The starting design is a 77-residue helical minibinder modelled against a HAD family hydrolase from Corynebacterium.

Target sequence: MRGLVVDYCGVLDGAEEDRRRWRKLLSAARAEGIATAILSNDPGGAGAAPIRTWLEGGYVDAVVLSGEVGAEKPSEEIFRITADRLDLPQQDLVLVDDNILNIRGAVDAGLIGIYYQQFDRAVVEITGVFGLEGEF

Starting binder sequence: QLFDNEEEVRELVRLLQKLILDLIDKVKDSDEFEYAMDAYSLFSAPFIKEFKYKTDSSKFIFVISLYQDIIYIFLEQ

Here is the predicted structure of the unmutated complex.
Amino acid sequence: MRGLVVDYCGVLDGAEEDRRRWRKLLSAARAEGIATAILSNDPGGAGAAPIRTWLEGGYVDAVVLSGEVGAEKPSEEIFRITADRLDLPQQDLVLVDDNILNIRGAVDAGLIGIYYQQFDRAVVEITGVFGLEGEF
Amino acid sequence: QLFDNEEEVRELVRLLQKLILDLIDKVKDSDEFEYAMDAYSLFSAPFIKEFKYKTDSSKFIFVISLYQDIIYIFLEQ
């Protein structure tokens, strides 16, 4: 697995403690050469500024917003657009998302899906699938 | 060793995820929905971790058998 794709709403927009842990985890993934992206069903524009701070802060390689690309989760098209943005095949991506319909769309598009409920559970799956070492 | 190819294990993970998601869809309006959602997360994490750290193939056989038993339980509902 070469690409880690993460939802924003319900995943990265939680408590500061979890956001700090996410920043640490994403930085470790990037340090190991794993491509990283945020993929959000979001109109874009000024309202997406909180999402873009993750790109500007160097925690992800790309931000893909449905309103900016003209496709949305759970359609295969947005997963293809995201894979192309990361220069990876769709089957090398993992989606982390708190919406089971988006996980179904990702799995149908050839991704591995991690259904997000809480950080402590998701970190086990993420570090396992990518072979990441350390505390997060 | 039952699985010597990363691509074969990856395809198996995708297959198992699809099967569990199909079960979730069948029970989404029932008392079984929350149990099915927990099963997706519960069985995905150990299987993915065993793949990444190369482990005894008997553990992969056990995990697959457990998925088969769960699938049969949901299909009998």

On binder helix 1, Arg14 and Gln17 hydrogen-bond to the target backbone, Leu21 lies against target Ile100, Arg104 and Val107, and Asp25 pairs with target Arg104. Helix 2 places Met37 and Tyr40 beside target Tyr115, while helix 3 reaches target Glu125, Gly128 and Val129. All structures and effects on binding are a prediction model's estimates, presumably reasonable but never measured. Each design is built from and compared with the reference, the best design up to that point.

## Design 1: D25Q

D25Q removes the charge from binder Asp25, which forms a salt bridge with target Arg104. Predicted affinity decreases. The variant cannot be placed reliably on the target, but a neutral amide is plausibly a poorer partner for arginine than a carboxylate.

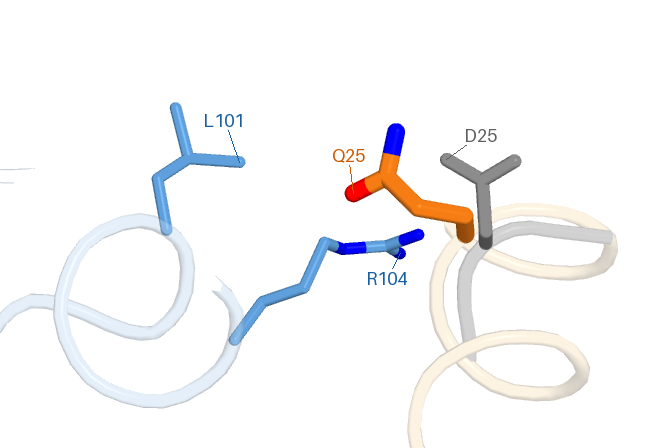
D25Q, overlaid on the reference pose near target Leu101 and Arg104, with the old side chain gray, the new one orange and target residues blue. Only one of the repeated predictions is pictured each time, with dashes for its possible hydrogen bonds; some don't hold up in repeat predictions, and the text doesn't count them.

## Design 2: D22R

Binder Asp22 only grazes target Arg104, and D22R reverses its charge. Predicted affinity is essentially unchanged, so the reference stands. Arg22 makes similarly marginal contact, which may explain why charge matters little in this pose.

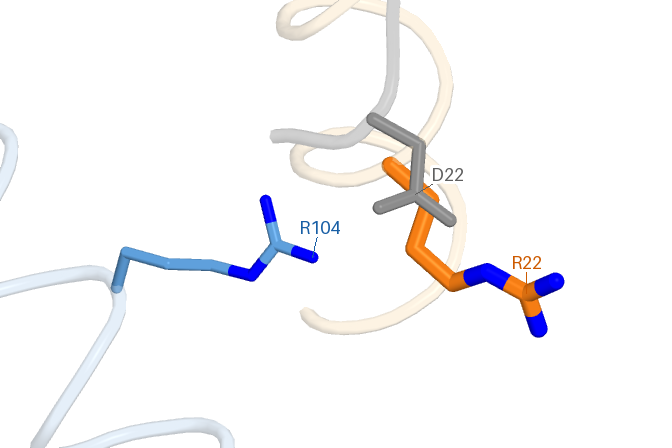
D22R beside target Arg104.

## Design 3: M37I and A45I

M37I alters a binder residue resting on target Ile100 and Tyr115, and A45I one resting on target Glu125. The pair is expected to help, and this design becomes the reference. Both isoleucines keep their predecessors' partners. Branched hydrophobic side chains may fit these surfaces more snugly, although neither substitution can be credited alone.

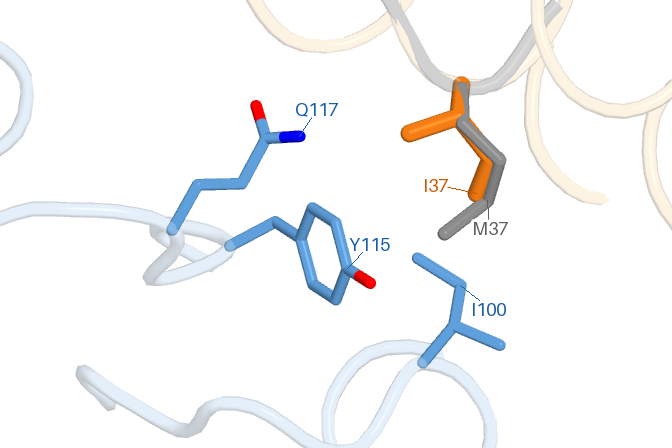
M37I with target Ile100, Tyr115 and Gln117.

## Design 4: K18Y

K18Y replaces a binder lysine that brushes target Val107 and Asp108. The substitution is expected to hurt. No dependable pose emerges; possibly the rigid ring fits this edge poorly, or the positive charge is useful near the target aspartate.

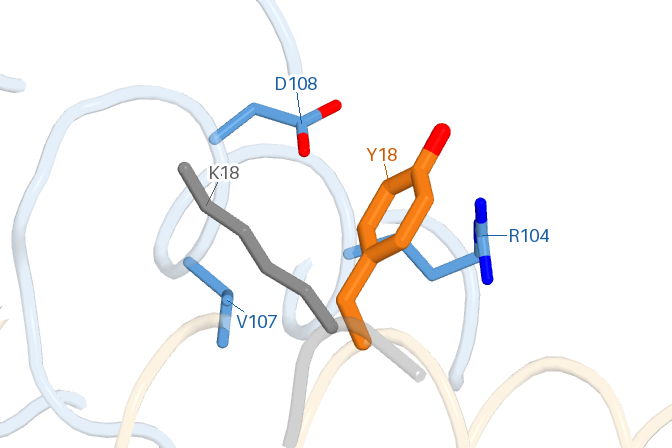
K18Y with target Arg104, Val107 and Asp108.

## Design 5: I37K

I37K introduces a charge where binder Ile37 meets target Ile100 and Tyr115. Predicted affinity holds about level, and Ile37 is retained. Lys37 touches the same residues, although binder Val13 loses contact with target Ile112. The lysine's aliphatic stem probably stands in for a hydrophobic side chain.

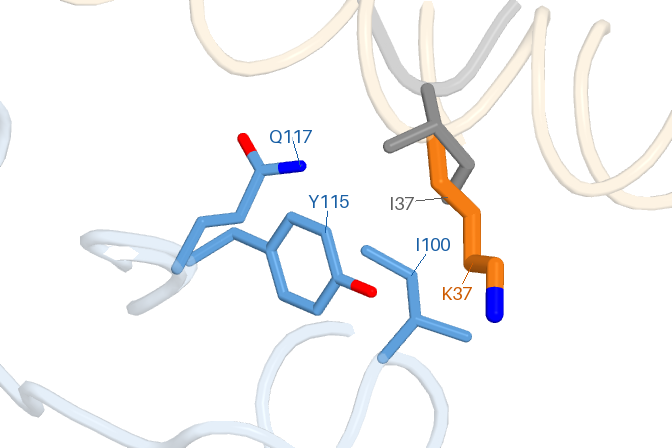
I37K with target Ile100, Tyr115 and Gln117.

## Design 6: V9I

V9I adds one carbon to binder Val9, a helix 1 residue with no persistent target contact. Predicted affinity increases greatly, making this design the reference. Ile9 also stays off the target, but binder Ser44 now packs against target Glu125, and binder Pro46 against target Gly128. The effect therefore seems indirect, perhaps a change in the binder's internal packing that repositions the start of helix 3.

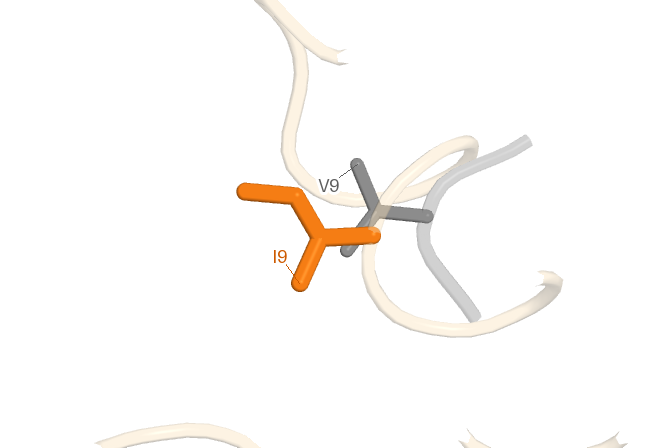
V9I, with no target residue near enough to draw.

## Design 7: R14Y and D22S

R14Y replaces binder Arg14, which hydrogen-bonds to the backbone of target Gln91 and Gly110 and lies against Gln91 and Ile112. D22S replaces binder Asp22, which in this reference forms a salt bridge with target Arg104. Together they are expected to hurt severely. The resulting pose is uncertain. Removing both polar anchors is a likely cause, but their contributions cannot be separated.

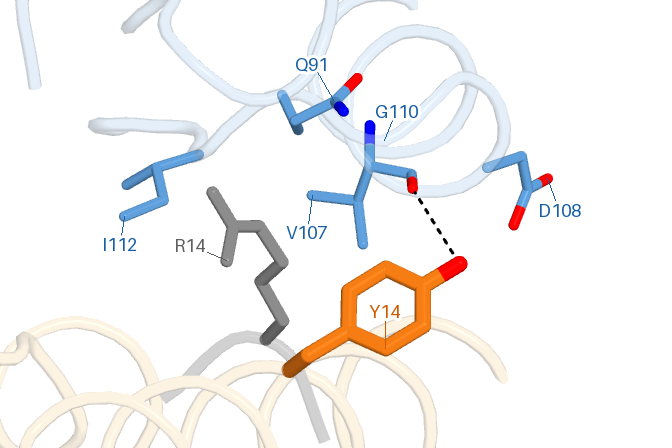
R14Y with target Gln91, Gly110, Ile112 and their neighbours.

## Design 8: K52R

Binder Lys52, on helix 3, has no stable hold on the target, and K52R preserves its charge. Predicted affinity decreases sharply. Arg52 hydrogen-bonds to the backbone of target Gly128 and Val129, and binder Ile45 reaches target Glu125. However, the Ser44 and Pro46 contacts gained in design 6 disappear, as does binder Arg14's packing against target Gln91. The new bonds apparently do not compensate for the rearrangement.

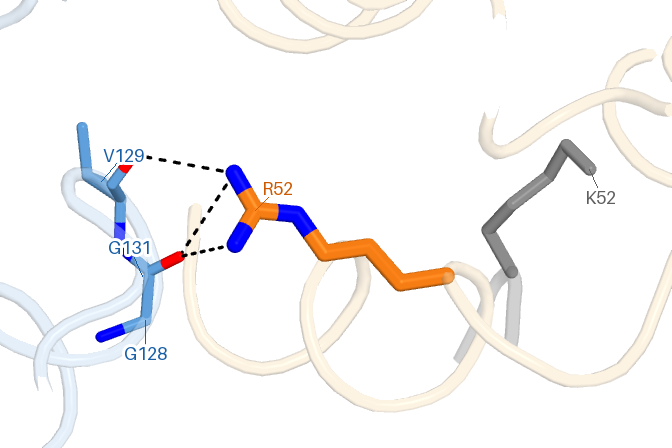
K52R near target Gly128, Val129 and Gly131, with the reference binder overlaid on the new pose.

## Design 9: I48M

I48M puts an unbranched side chain at binder Ile48, which makes no consistent target contact in this reference. This is expected to hurt. Met48 reaches target Val129, and binder Ile45 and Lys49 gain packing, but Ser44 and Pro46 lose theirs against target Glu125 and Gly128. Helix 3 may settle in a less favorable position.

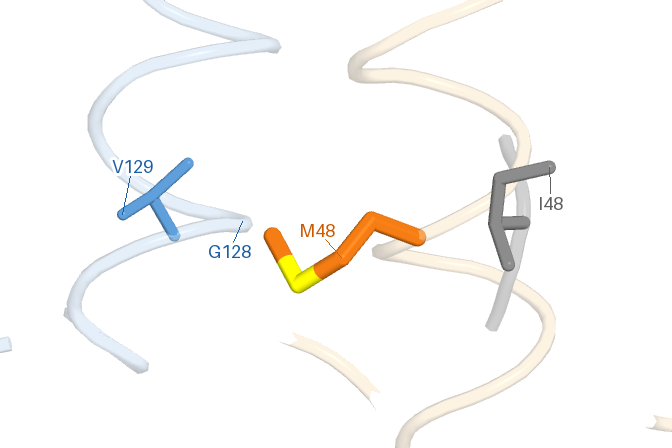
I48M beside target Gly128 and Val129.

## Design 10: D22Y

D22Y puts an aromatic ring in place of the binder carboxylate paired with target Arg104. A large decrease in predicted affinity follows. Tyr22 finds no lasting partner, and other losses include binder Ile24 against target Ile100 and binder Ser44 against target Glu125. Given the neutral result of design 2, the aspartate seems to matter once the pose allows a salt bridge.

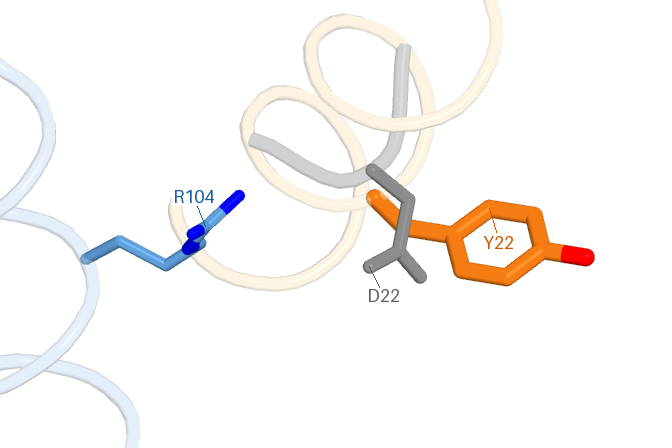
D22Y beside target Arg104.

## Design 11: S41A

S41A removes the hydroxyl from binder Ser41, which lightly touches target Tyr115, Gln117 and Glu125. Predicted affinity decreases. The Ala41 backbone hydrogen-bonds to target Arg121, but binder Ser44 leaves target Glu125, and binder Lys18 approaches the similarly charged target Arg104. Lost packing and added repulsion may outweigh the gains.

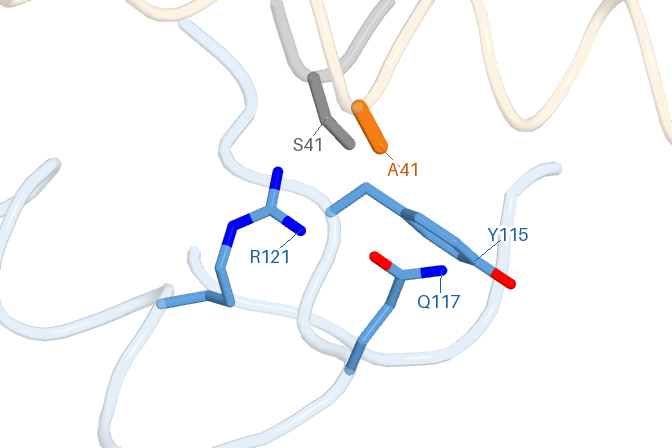
S41A with target Tyr115, Gln117 and Arg121.

## Design 12: S44N

S44N enlarges binder Ser44, the loop residue nestled against target Glu125. The substitution is expected to hurt considerably. Asn44 keeps no steady contact and binder Pro46 leaves target Gly128, although binder Arg10 gains a salt bridge with target Asp92. The loop probably needs a small residue to sit close.

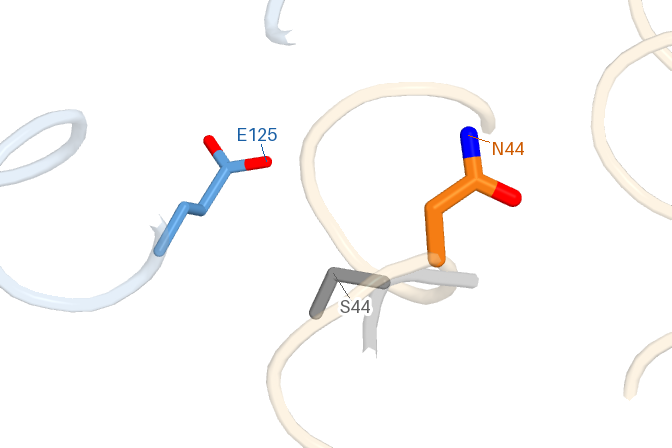
S44N beside target Glu125.

## Design 13: S44N and Y67F

S44N again replaces the binder serine against target Glu125, now with Y67F at a helix 4 position lacking regular target contact. Predicted affinity decreases, though less than with S44N alone. Here Asn44 packs against and hydrogen-bonds to target Glu125, while binder Pro46 still loses target Gly128. Phe67 remains off the target, so any softening of the penalty is presumably indirect.

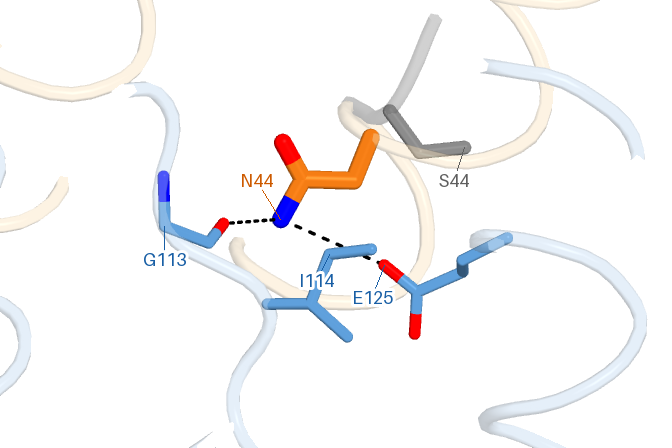
S44N with target Gly113, Ile114 and Glu125.

## Design 14: R14K and K52R

R14K shortens the binder arginine bonded to the backbone of target Gln91 and Gly110, while K52R replaces the unengaged Lys52. The combination is expected to hurt. Lys14 keeps those bonds but no longer packs against Gln91, and Arg52 again bonds to target Gly128 and Val129. Binder Ser44 and Pro46 lose their packing, suggesting a rearrangement like that in design 8. The effect of R14K alone is unknown.

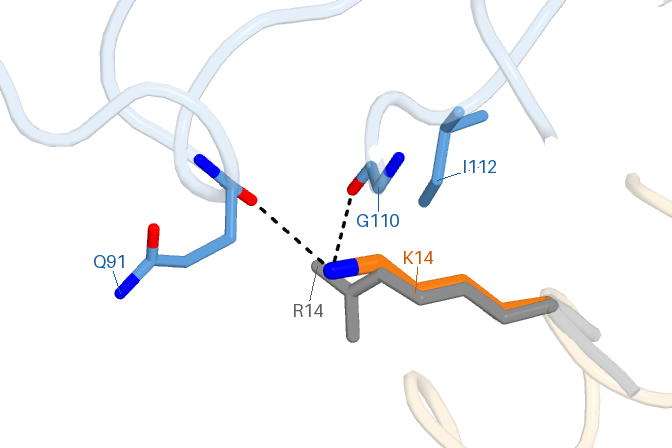
R14K with target Gln91, Gly110 and Ile112.

## Design 15: K18Q and K52R

K18Q neutralizes binder Lys18, which skims target Arg104 and Val107, and K52R again replaces a lysine without a steady partner. Predicted affinity decreases. Gln18 remains peripheral, and this time Arg52 does not engage the target. The contacts gained in design 6 vanish, as in every design carrying K52R, so their loss is a likelier explanation than any bond Arg52 makes.

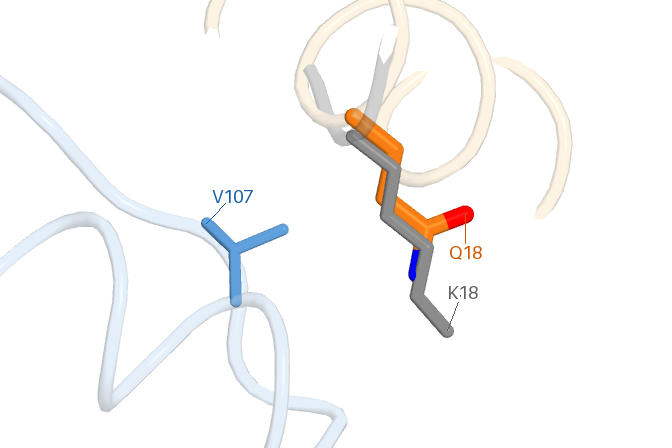
K18Q beside target Val107.

## Design 16: F33R

F33R places a charge at binder Phe33, a helix 2 residue without sustained target contact. It is expected to hurt greatly. Arg33 likewise stays unengaged, yet binder Arg14 loses its bond to target Gly110, and binder Ile24 and Tyr40 lose packing against target Ile100 and Gly113, respectively. The phenylalanine may brace the helices that present these residues.

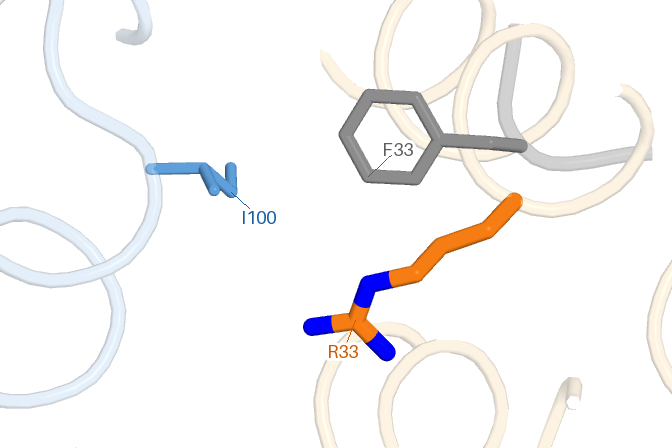
F33R near target Ile100.

## Best design and target preferences

Design 6, carrying V9I, M37I and A45I, is the best overall. Its predicted affinity is far above that of the starting design, and its interface is modelled with moderate confidence.

Final binder sequence: QLFDNEEEIRELVRLLQKLILDLIDKVKDSDEFEYAIDAYSLFSIPFIKEFKYKTDSSKFIFVISLYQDIIYIFLEQ

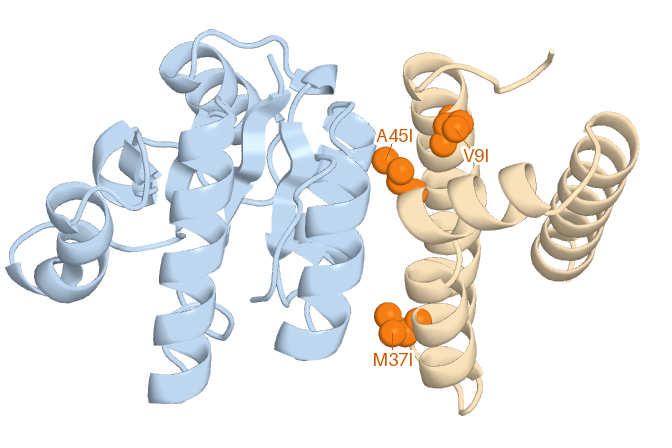
The final complex, with the target pale blue, the binder pale orange and side chains that differ from the start as orange spheres.

The predictions favor a hydrophobic binder face, in which Val13, Leu21, Ile24, Ile37, Tyr40 and Ile45 cover target Ile100, Ile103, Val107, Ile112, Tyr115 and Val129. Binder position 37 also tolerates lysine. Around this face, binder Arg14, Gln17, Tyr40 and Lys49 hydrogen-bond to the target backbone, and target Arg104 appears to need an acidic partner, supplied first by Asp25 and finally by Asp22.

Within the binder, the predictions also favor serines at 41 and 44, Pro46 seated against target Glu125 and Gly128, and hydrophobic support from Ile9 and Phe33. They argue against removing the engaged carboxylate, placing tyrosine at 18, enlarging 44, charging 33, or adding helix 3 contacts at 48 and 52 at the expense of the Ser44 and Pro46 packing.